# Side-chain swaps in a nanobody against methionine--tRNA ligase

The target is methionine--tRNA ligase from Bacteria candidate phyla, possibly just one domain of it.

Target sequence: MKPLITYDDFAKLDIRVGTVINCEEKEGSEKLLRLTVDFGEHGMRNILSGIKKWYKPSDLIGKQFVFVFNLAPRKMMGEESEGMILAAEGKKPQPLKPKSKVPPGAPIL

Starting nanobody, numbered sequentially along the chain: QVQLQESGGGLVQPGGSLRLSCAASGSISSLDAVGWYRQPPGKQREWVATIYKSGSTSYADSVKGRFAISRDNAKNTVYLQMNDLKPEDTAVYYCNAKKGKDASWGQGTQVTVSS

Predicted starting complex, target first:
């Protein structure tokens, strides 16, 4: 079990719903998909995710998922990733979705 | 960070056409994506269309088949051809550009579709 945190610690996270508006396989990678994600008023972001083994672009385009929005950008195979898709861990990772469609960029509380 | 200037907005009748331009202060061929957003009266800004570095395009469902995004790398300009315009297309249209974490927005151009 991870250590307990305060509410102030949790409040540091900016977690938002985004709509995947494009998805491309990262050239030269067996693992990475490049997601272009619409966050509404906050614009577009590129987010890399290592879920290519289980998902193809058509599985993701047009759908909404939950993302960490304030993760410091990091390079993955020379390309910056501006966030992280949240998924339930398992044999096949399960990206988290809102129950029904919400405005892109909606915050998670 | 690139600067963006939209132009081509105006008043048009339903069923009409307009072409919006987004002129960039620098090379657009190196940008990851250039897109159009719009803000209808009293509503939040919403995504319309994007052209990617690869040349691929994507469109919001509400504009598919009516709008076409394109670019001219030599002129550092992205275009949005808007056909069969409807009153619900009335909005301020914003150009948005991405390079890694860097993002730029234009000042917007008004499109009004009215009889």
């Amino acid at each position: 079990m991870k250590p307990l945190i305060t509410y102030d610690d949790f409040a540091k996270l900016d977690i938002r719903v985004g709509t995947v508006i494009n998805c491309e396989e990262k050239e030269g990678s067996e693992k990475l998909l490049r997601l272009t994600v619409d966050f509404g008023e906050h614009g577009m972001r590129n987010i890399l995710s290592g879920i290519k083994k289980w998902y193809k672009p058509s599985d993701l385009i047009g759908k909404q998922f939950v993302f960490v929005f304030n993760l410091a950008p990091r390079k993955m195979m020379g390309e910056e990733s501006e966030g992280m898709i949240l998924a339930a861990e398992g044999k096949k990772p399960q990206p988290l979705k809102p129950k029904s469609k919400v405005p892109p960029g909606a915050p998670i509380l | 960070q690139v600067q963006l200037q939209e132009s081509g907005g105006g008043l048009v009748q339903p069923g009409g056409s307009l072409r919006l331009s987004c002129a960039a202060s620098g090379s657009i061929s190196s940008l990851d994506a250039v897109g159009w957003y719009r803000q209808p009266p009293g509503k939040q800004r919403e995504w319309v269309a994007t052209i990617y570095k690869s040349g691929s395009t994507s469109y919001a469902d509400s504009v598919k088949g009516r709008f076409a995004i394109s670019r001219d790398n030599a002129k550092n300009t992205v275009y949005l051809q808007m056909n069969d315009l409807k009153p619900e297309d009335t909005a301020v249209y914003y150009c948005n550009a991405k390079k890694g974490k860097d993002a730029s927005w234009g000042q917007g151009t008004q499109v009004t579709v009215s009889s």

Every structure and binding effect here is computed rather than measured.

## D32Y

D32Y leaves the nanobody a stronger predicted binder and becomes the template. In CDR1, D32 only grazes target N46, whereas tyrosine reaches target R34 and E79. Binder N96 also gains a hydrogen bond to the target's M44 backbone, while binder K101 loses its hold on target P73 and E80. With so much rearranging, the benefit may not come from the ring's own contacts.

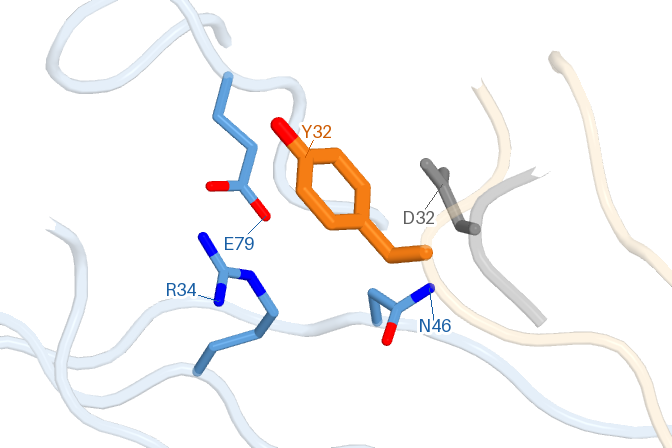
D32Y near target R34, N46 and E79, with the old side chain gray, the new one orange and target residues blue. In every panel, a dashed line is a polar contact in that particular model; the discussion ignores those that don't recur across predictions.

## Y32D, Y52V, S56Y and N96S

Next come Y32D, Y52V, S56Y and N96S. Predicted affinity: worse. D32 gives up target R34 and E79, V52 keeps target N22 but loses T36, Y56 leans on target E24 instead of hydrogen bonding to it, and S96 drops the bond to the target's M44 backbone. The pose shifts, and binder Y37 loses its bond to target D38. No single swap can take the blame.

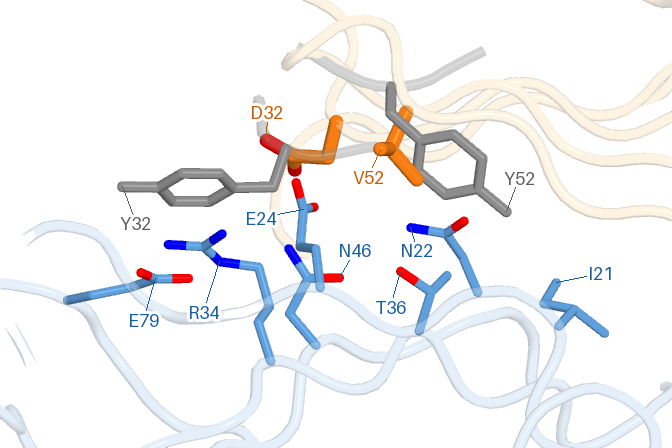
Y52V and Y32D with target N22, R34, T36 and E79.

## K101L

Next to the template, the K101L mutant is predicted to bind worse. The CDR3 lysine hardly meets target R45, while leucine rests against R45 and P73 and hydrogen bonds to R45 through its backbone. Binder K98 loses some packing with target E82, but the contacts don't clearly explain the decline.

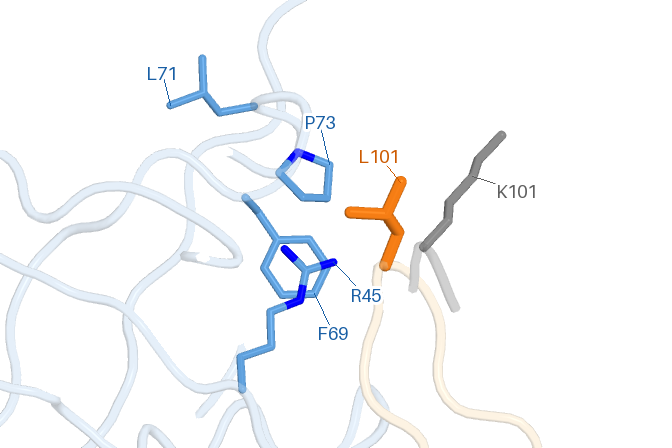
K101L beside target R45 and P73.

## G35F, Y52H, S58N and K98R

With G35F, Y52H, S58N and K98R, the modelled interaction is greatly weakened. No reliable pose emerges, so the new contacts are unknown. In the template, G35 lies near target M44, Y52 covers target N22 and T36, S58 bonds to the target's I21 backbone, and K98 pairs with target E82. Crowding by F35 is one possible cause.

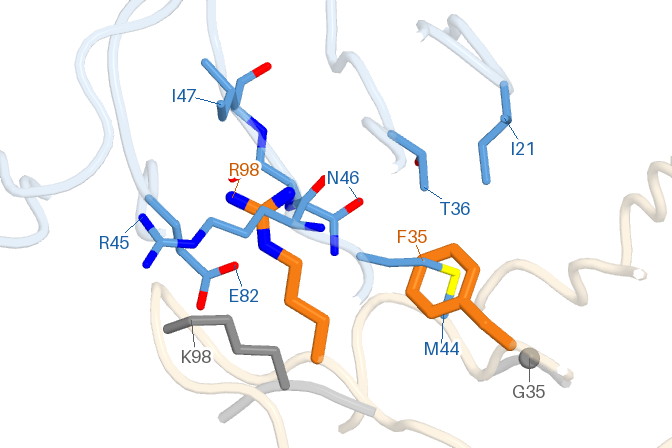
K98R and G35F overlaid on the template's pose, near target M44, R45 and E82.

## Y32K, S58M, K98E and G100H

The takeaway for Y32K, S58M, K98E and G100H: predicted binding deteriorates sharply, with no trustworthy placement. Methionine lacks the hydroxyl S58 offers the target's I21 backbone, and K98E turns the partner of target E82 into a like charge. K32 might repel target R34, and H100 adds bulk near E82. These effects can't be separated.

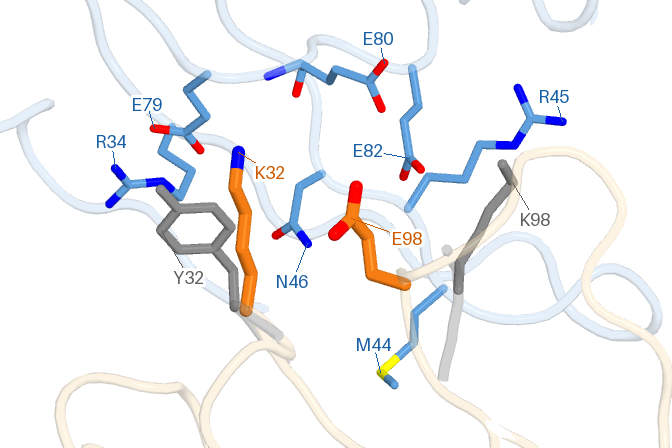
K98E and Y32K overlaid on the template's pose, near target R34, R45, E79 and E82.

## Y32L, G35I, S56Y and A103S

Y32L, G35I, S56Y and A103S make a much weaker predicted binder that can't be placed with confidence. The swaps remove the ring beside target R34 and E79, replace the serine bonded to target E24, and add a hydroxyl near target H42. Branched I35 may also crowd target M44.

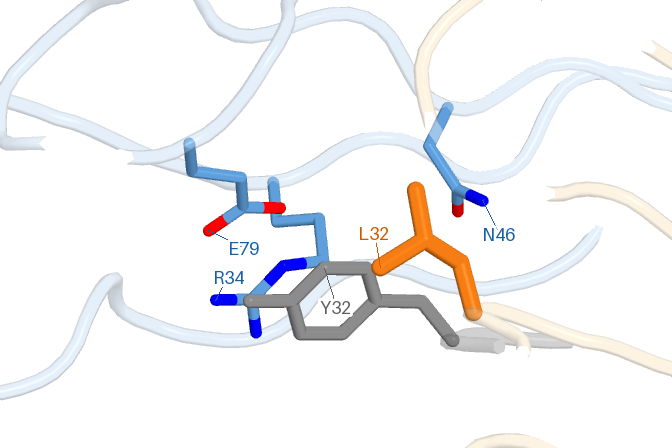
Y32L overlaid on the template's pose, near target R34, N46 and E79.

## Y32P, A33K, G35R and Y52V

Now Y32P, A33K, G35R and Y52V. Expected affinity: far worse, with the pose uncertain. Proline constrains CDR1, long cations replace small residues facing target M44, and valine removes the ring over target N22 and T36. Any of these could be responsible.

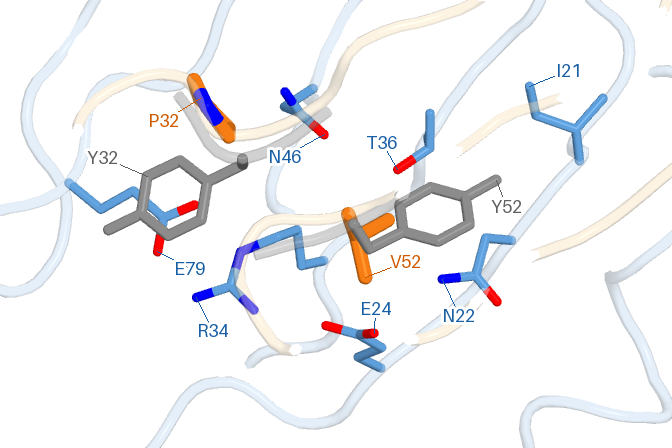
Y32P and Y52V overlaid on the template's pose, near target N22, R34, T36 and E79.

## Y52F

Compared with the template, Y52F binds worse in the prediction. The CDR2 ring still covers target N22 and T36 and now touches I21 too. However, binder S54 loses its hydrogen bond to target E24, and binder N96 its bond to the target's M44 backbone. The tyrosine hydroxyl may help seat the loop, although it shows no bond of its own to the target.

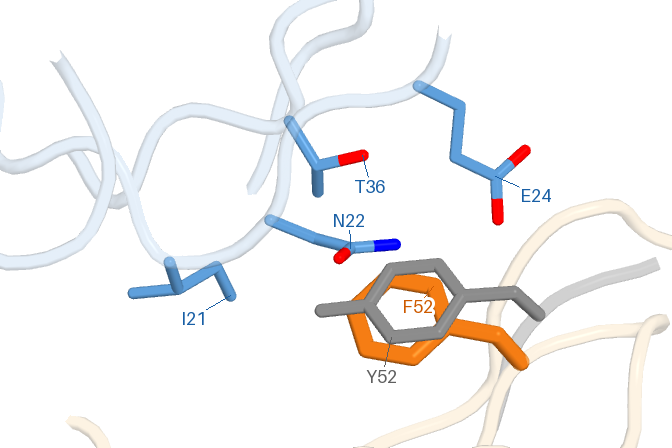
Y52F among target I21, N22, E24 and T36.

## A33Y, S54P, K101L and A103H

In the mutant combining A33Y, S54P, K101L and A103H, the predicted interaction is strengthened, making this the template. Where alanine only brushed target T36, M44 and N46, Y33 lies against them and hydrogen bonds to the M44 backbone, a bond binder N96 now loses. P54 gives up serine's bond to target E24.

In CDR3, L101 settles against target P73, E80 and E82, and H103 hydrogen bonds to E82, where alanine had only skimmed target H42. Filling out these loose spots plausibly helps, but credit belongs to the set. K101L alone was unfavorable, so context seems to matter.

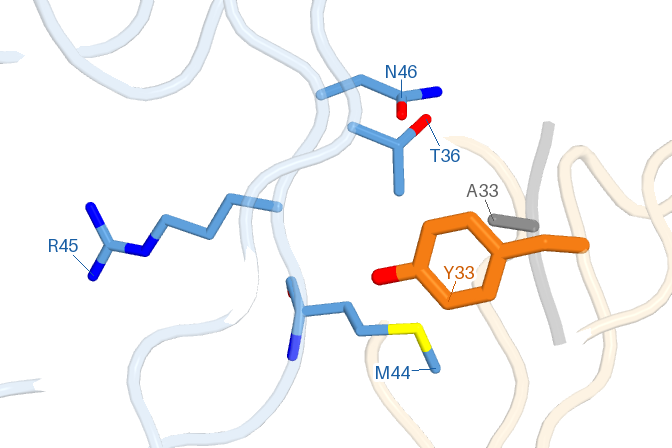
A33Y against target T36, M44 and N46.

## T50F, S56Y, K98N and H103R

The upshot of T50F, S56Y, K98N and H103R: computed binding falls steeply, leaving no dependable pose. F50 and Y56 add rings near target M44 and E24, respectively. N98 can't keep lysine's salt bridge to target E82, and R103 replaces the histidine bonded there. The culprit is unresolved.

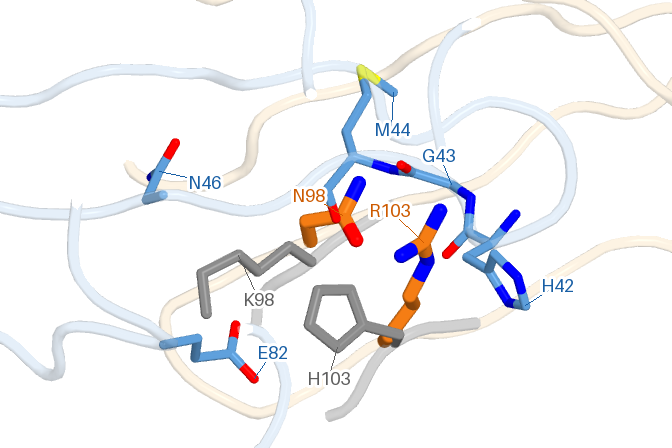
H103R and K98N overlaid on the template's pose, near target N46 and E82.

## S56Y

S56Y alone leaves a far weaker predicted binder, with no convincing pose. This template's S56 makes only glancing contact with target N22 and E24, but that needn't mean there is room. Tyrosine did reach E24 in an earlier mutant whose pose shifted, so the ring may be hard to fit in the present arrangement.

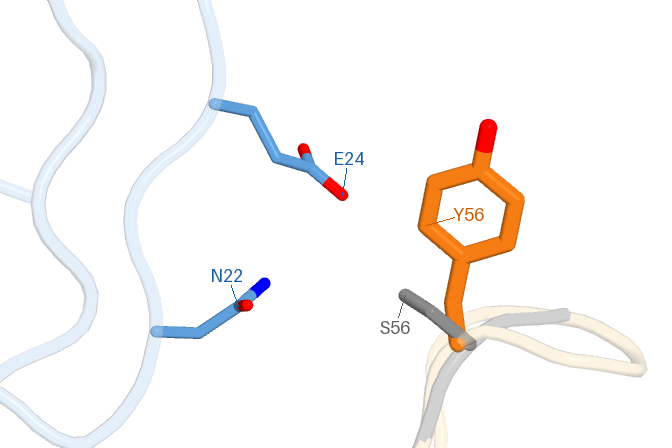
S56Y overlaid on the template's pose, beside target N22 and E24.

## G35Y

On to G35Y. Modelled affinity: much worse, and the placement is unreliable. G35 sits close to target M44, and having no side chain probably leaves space for that methionine. This fits the poor showing of the mutants carrying F35, I35 or R35.

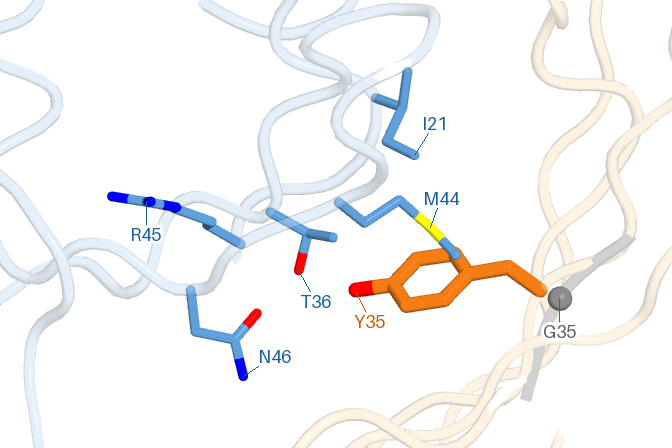
G35Y overlaid on the template's pose, near target T36, M44 and N46.

## Y52V

Against the template, Y52V is expected to bind far worse. Tyrosine spans target N22 and T36, while valine makes no lasting contact. Binder Y33 also loses its bond to the target's M44 backbone, and new CDR3 contacts don't compensate. The ring apparently helps brace the wider interface.

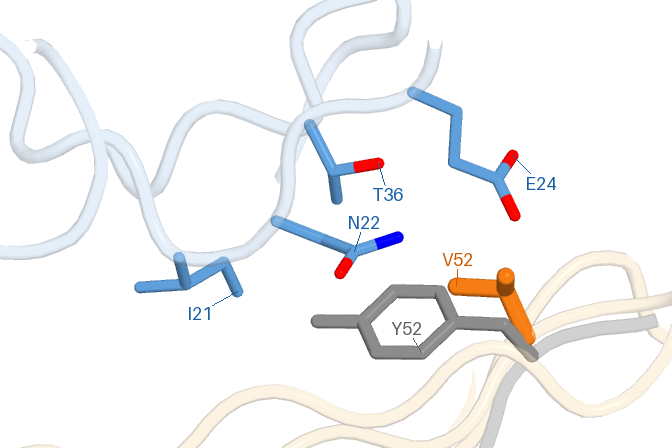
Y52V near target N22 and T36.

## L101R

In the L101R mutant, the computed interaction is weakened. Arginine keeps target P73 and forms a salt bridge with E80, but loses leucine's contact with E82. Binder Y33 slips off target T36, and binder R45 loses its bond to the target's E41 backbone. An exposed salt bridge competes with water and may not repay those losses.

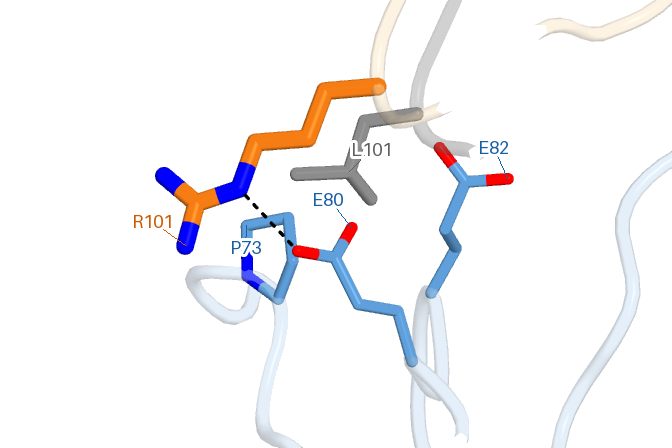
L101R with target P73, E80 and E82.

## S56N

The takeaway for S56N: predicted binding holds about steady, and the template keeps serine. Asparagine turns a faint contact into a hydrogen bond with target N22, and binder Y52 gains one to the target's I21 backbone. A modest polar residue seems to fit, but extra bonds bring no clear benefit.

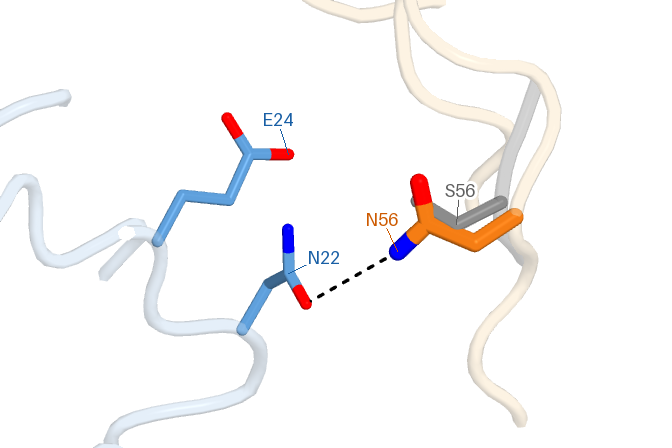
S56N beside target N22 and E24.

## T50M

T50M gives a weaker predicted binder. In CDR2, threonine sits against target M44, while the longer methionine only skims M44 and I21. Binder W47 gains a bond to target D38, but binder Y37 loses its own, and binder Y33 loses its bond to the M44 backbone. Compact threonine probably lets its neighbors seat better.

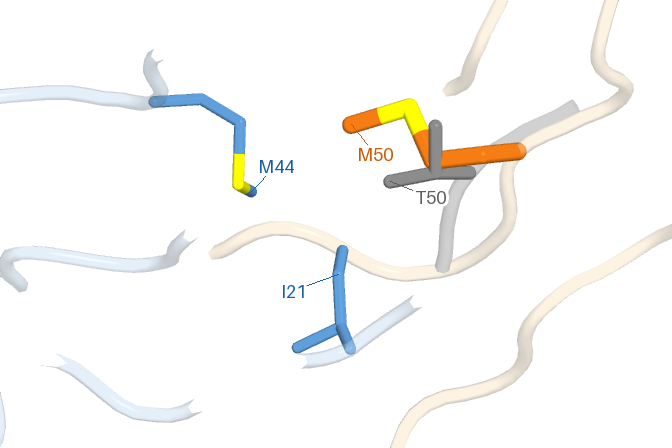
T50M near target I21 and M44.

## Y33S

Next is Y33S. Predicted affinity: far worse, with no credible pose. Serine has a hydroxyl, but presumably can't match tyrosine's reach across target T36, M44 and N46. That argues for Y33 being important in this template, even though earlier designs docked with alanine.

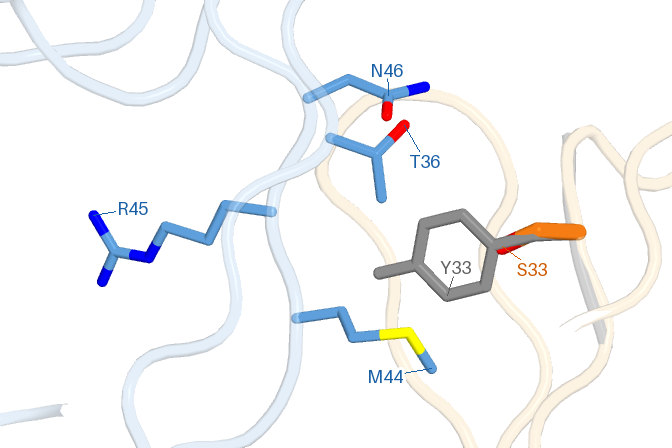
Y33S overlaid on the template's pose, near target T36, M44 and N46.

## Y32D

Next to the template, the Y32D mutant is predicted to bind better, and the swap is kept. Tyrosine's contact with target E79 gives way to a light touch on N46, and binder K98 loses its salt bridge to target E82. The contacts don't explain the gain. Y32 had already lost target R34 in the mutant that introduced Y33, so its earlier advantage may have depended on the surrounding residues.

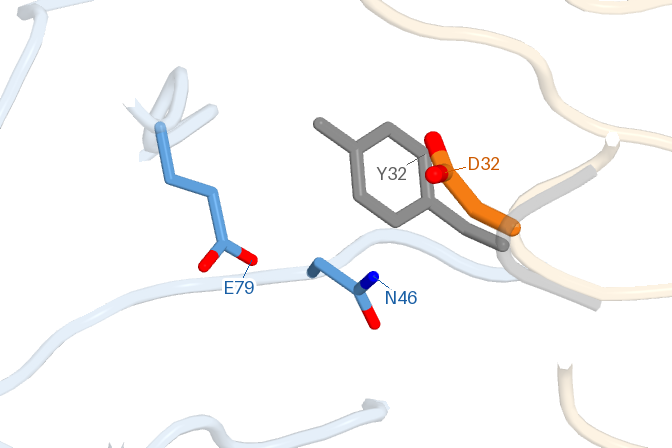
Y32D near target N46 and E79.

## The resulting design

The Y32D mutant is the best overall, with a confidently modelled interface and far better predicted binding than the start. It carries A33Y, S54P, K101L and A103H, with position 32 back to aspartate.

Final sequence: QVQLQESGGGLVQPGGSLRLSCAASGSISSLDYVGWYRQPPGKQREWVATIYKPGSTSYADSVKGRFAISRDNAKNTVYLQMNDLKPEDTAVYYCNAKKGLDHSWGQGTQVTVSS

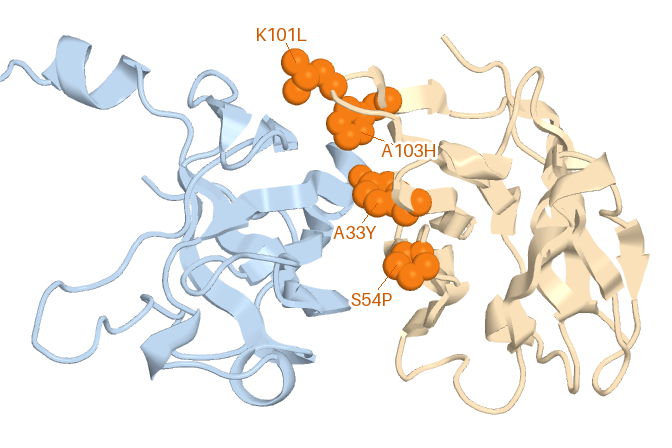
The final complex, with the target pale blue, the binder pale orange and side chains that differ from the start as orange spheres.

## What this target wants

The predictions favor a binder that fits closely around target M44: tyrosine at 33 for packing and a backbone hydrogen bond, glycine at 35 for room, and compact threonine at 50. They favor tyrosine at 52 over target N22 and T36, with a small polar residue at 56. Alongside Y33 and P54, the preferred CDR3 has L101 against target P73, E80 and E82, and H103 bonded to E82. In that setting, aspartate beats tyrosine at 32.

Other binder contacts complete the modelled interface, though none was tested alone. Y37 bonds to target D38 and the G43 and M44 backbone, Q44 and R45 meet target E41, and W47 covers target I21 and D38. S58 bonds to the target's I21 backbone, K98 rests on target N46, and W105 on target G43.

The predictions disfavor bulk at 35, methionine at 50, tyrosine at 56, arginine at 101, and trimming Y33 or Y52. An added hydrogen bond or salt bridge doesn't reliably help, so judge each swap by what happens to the rest of the interface.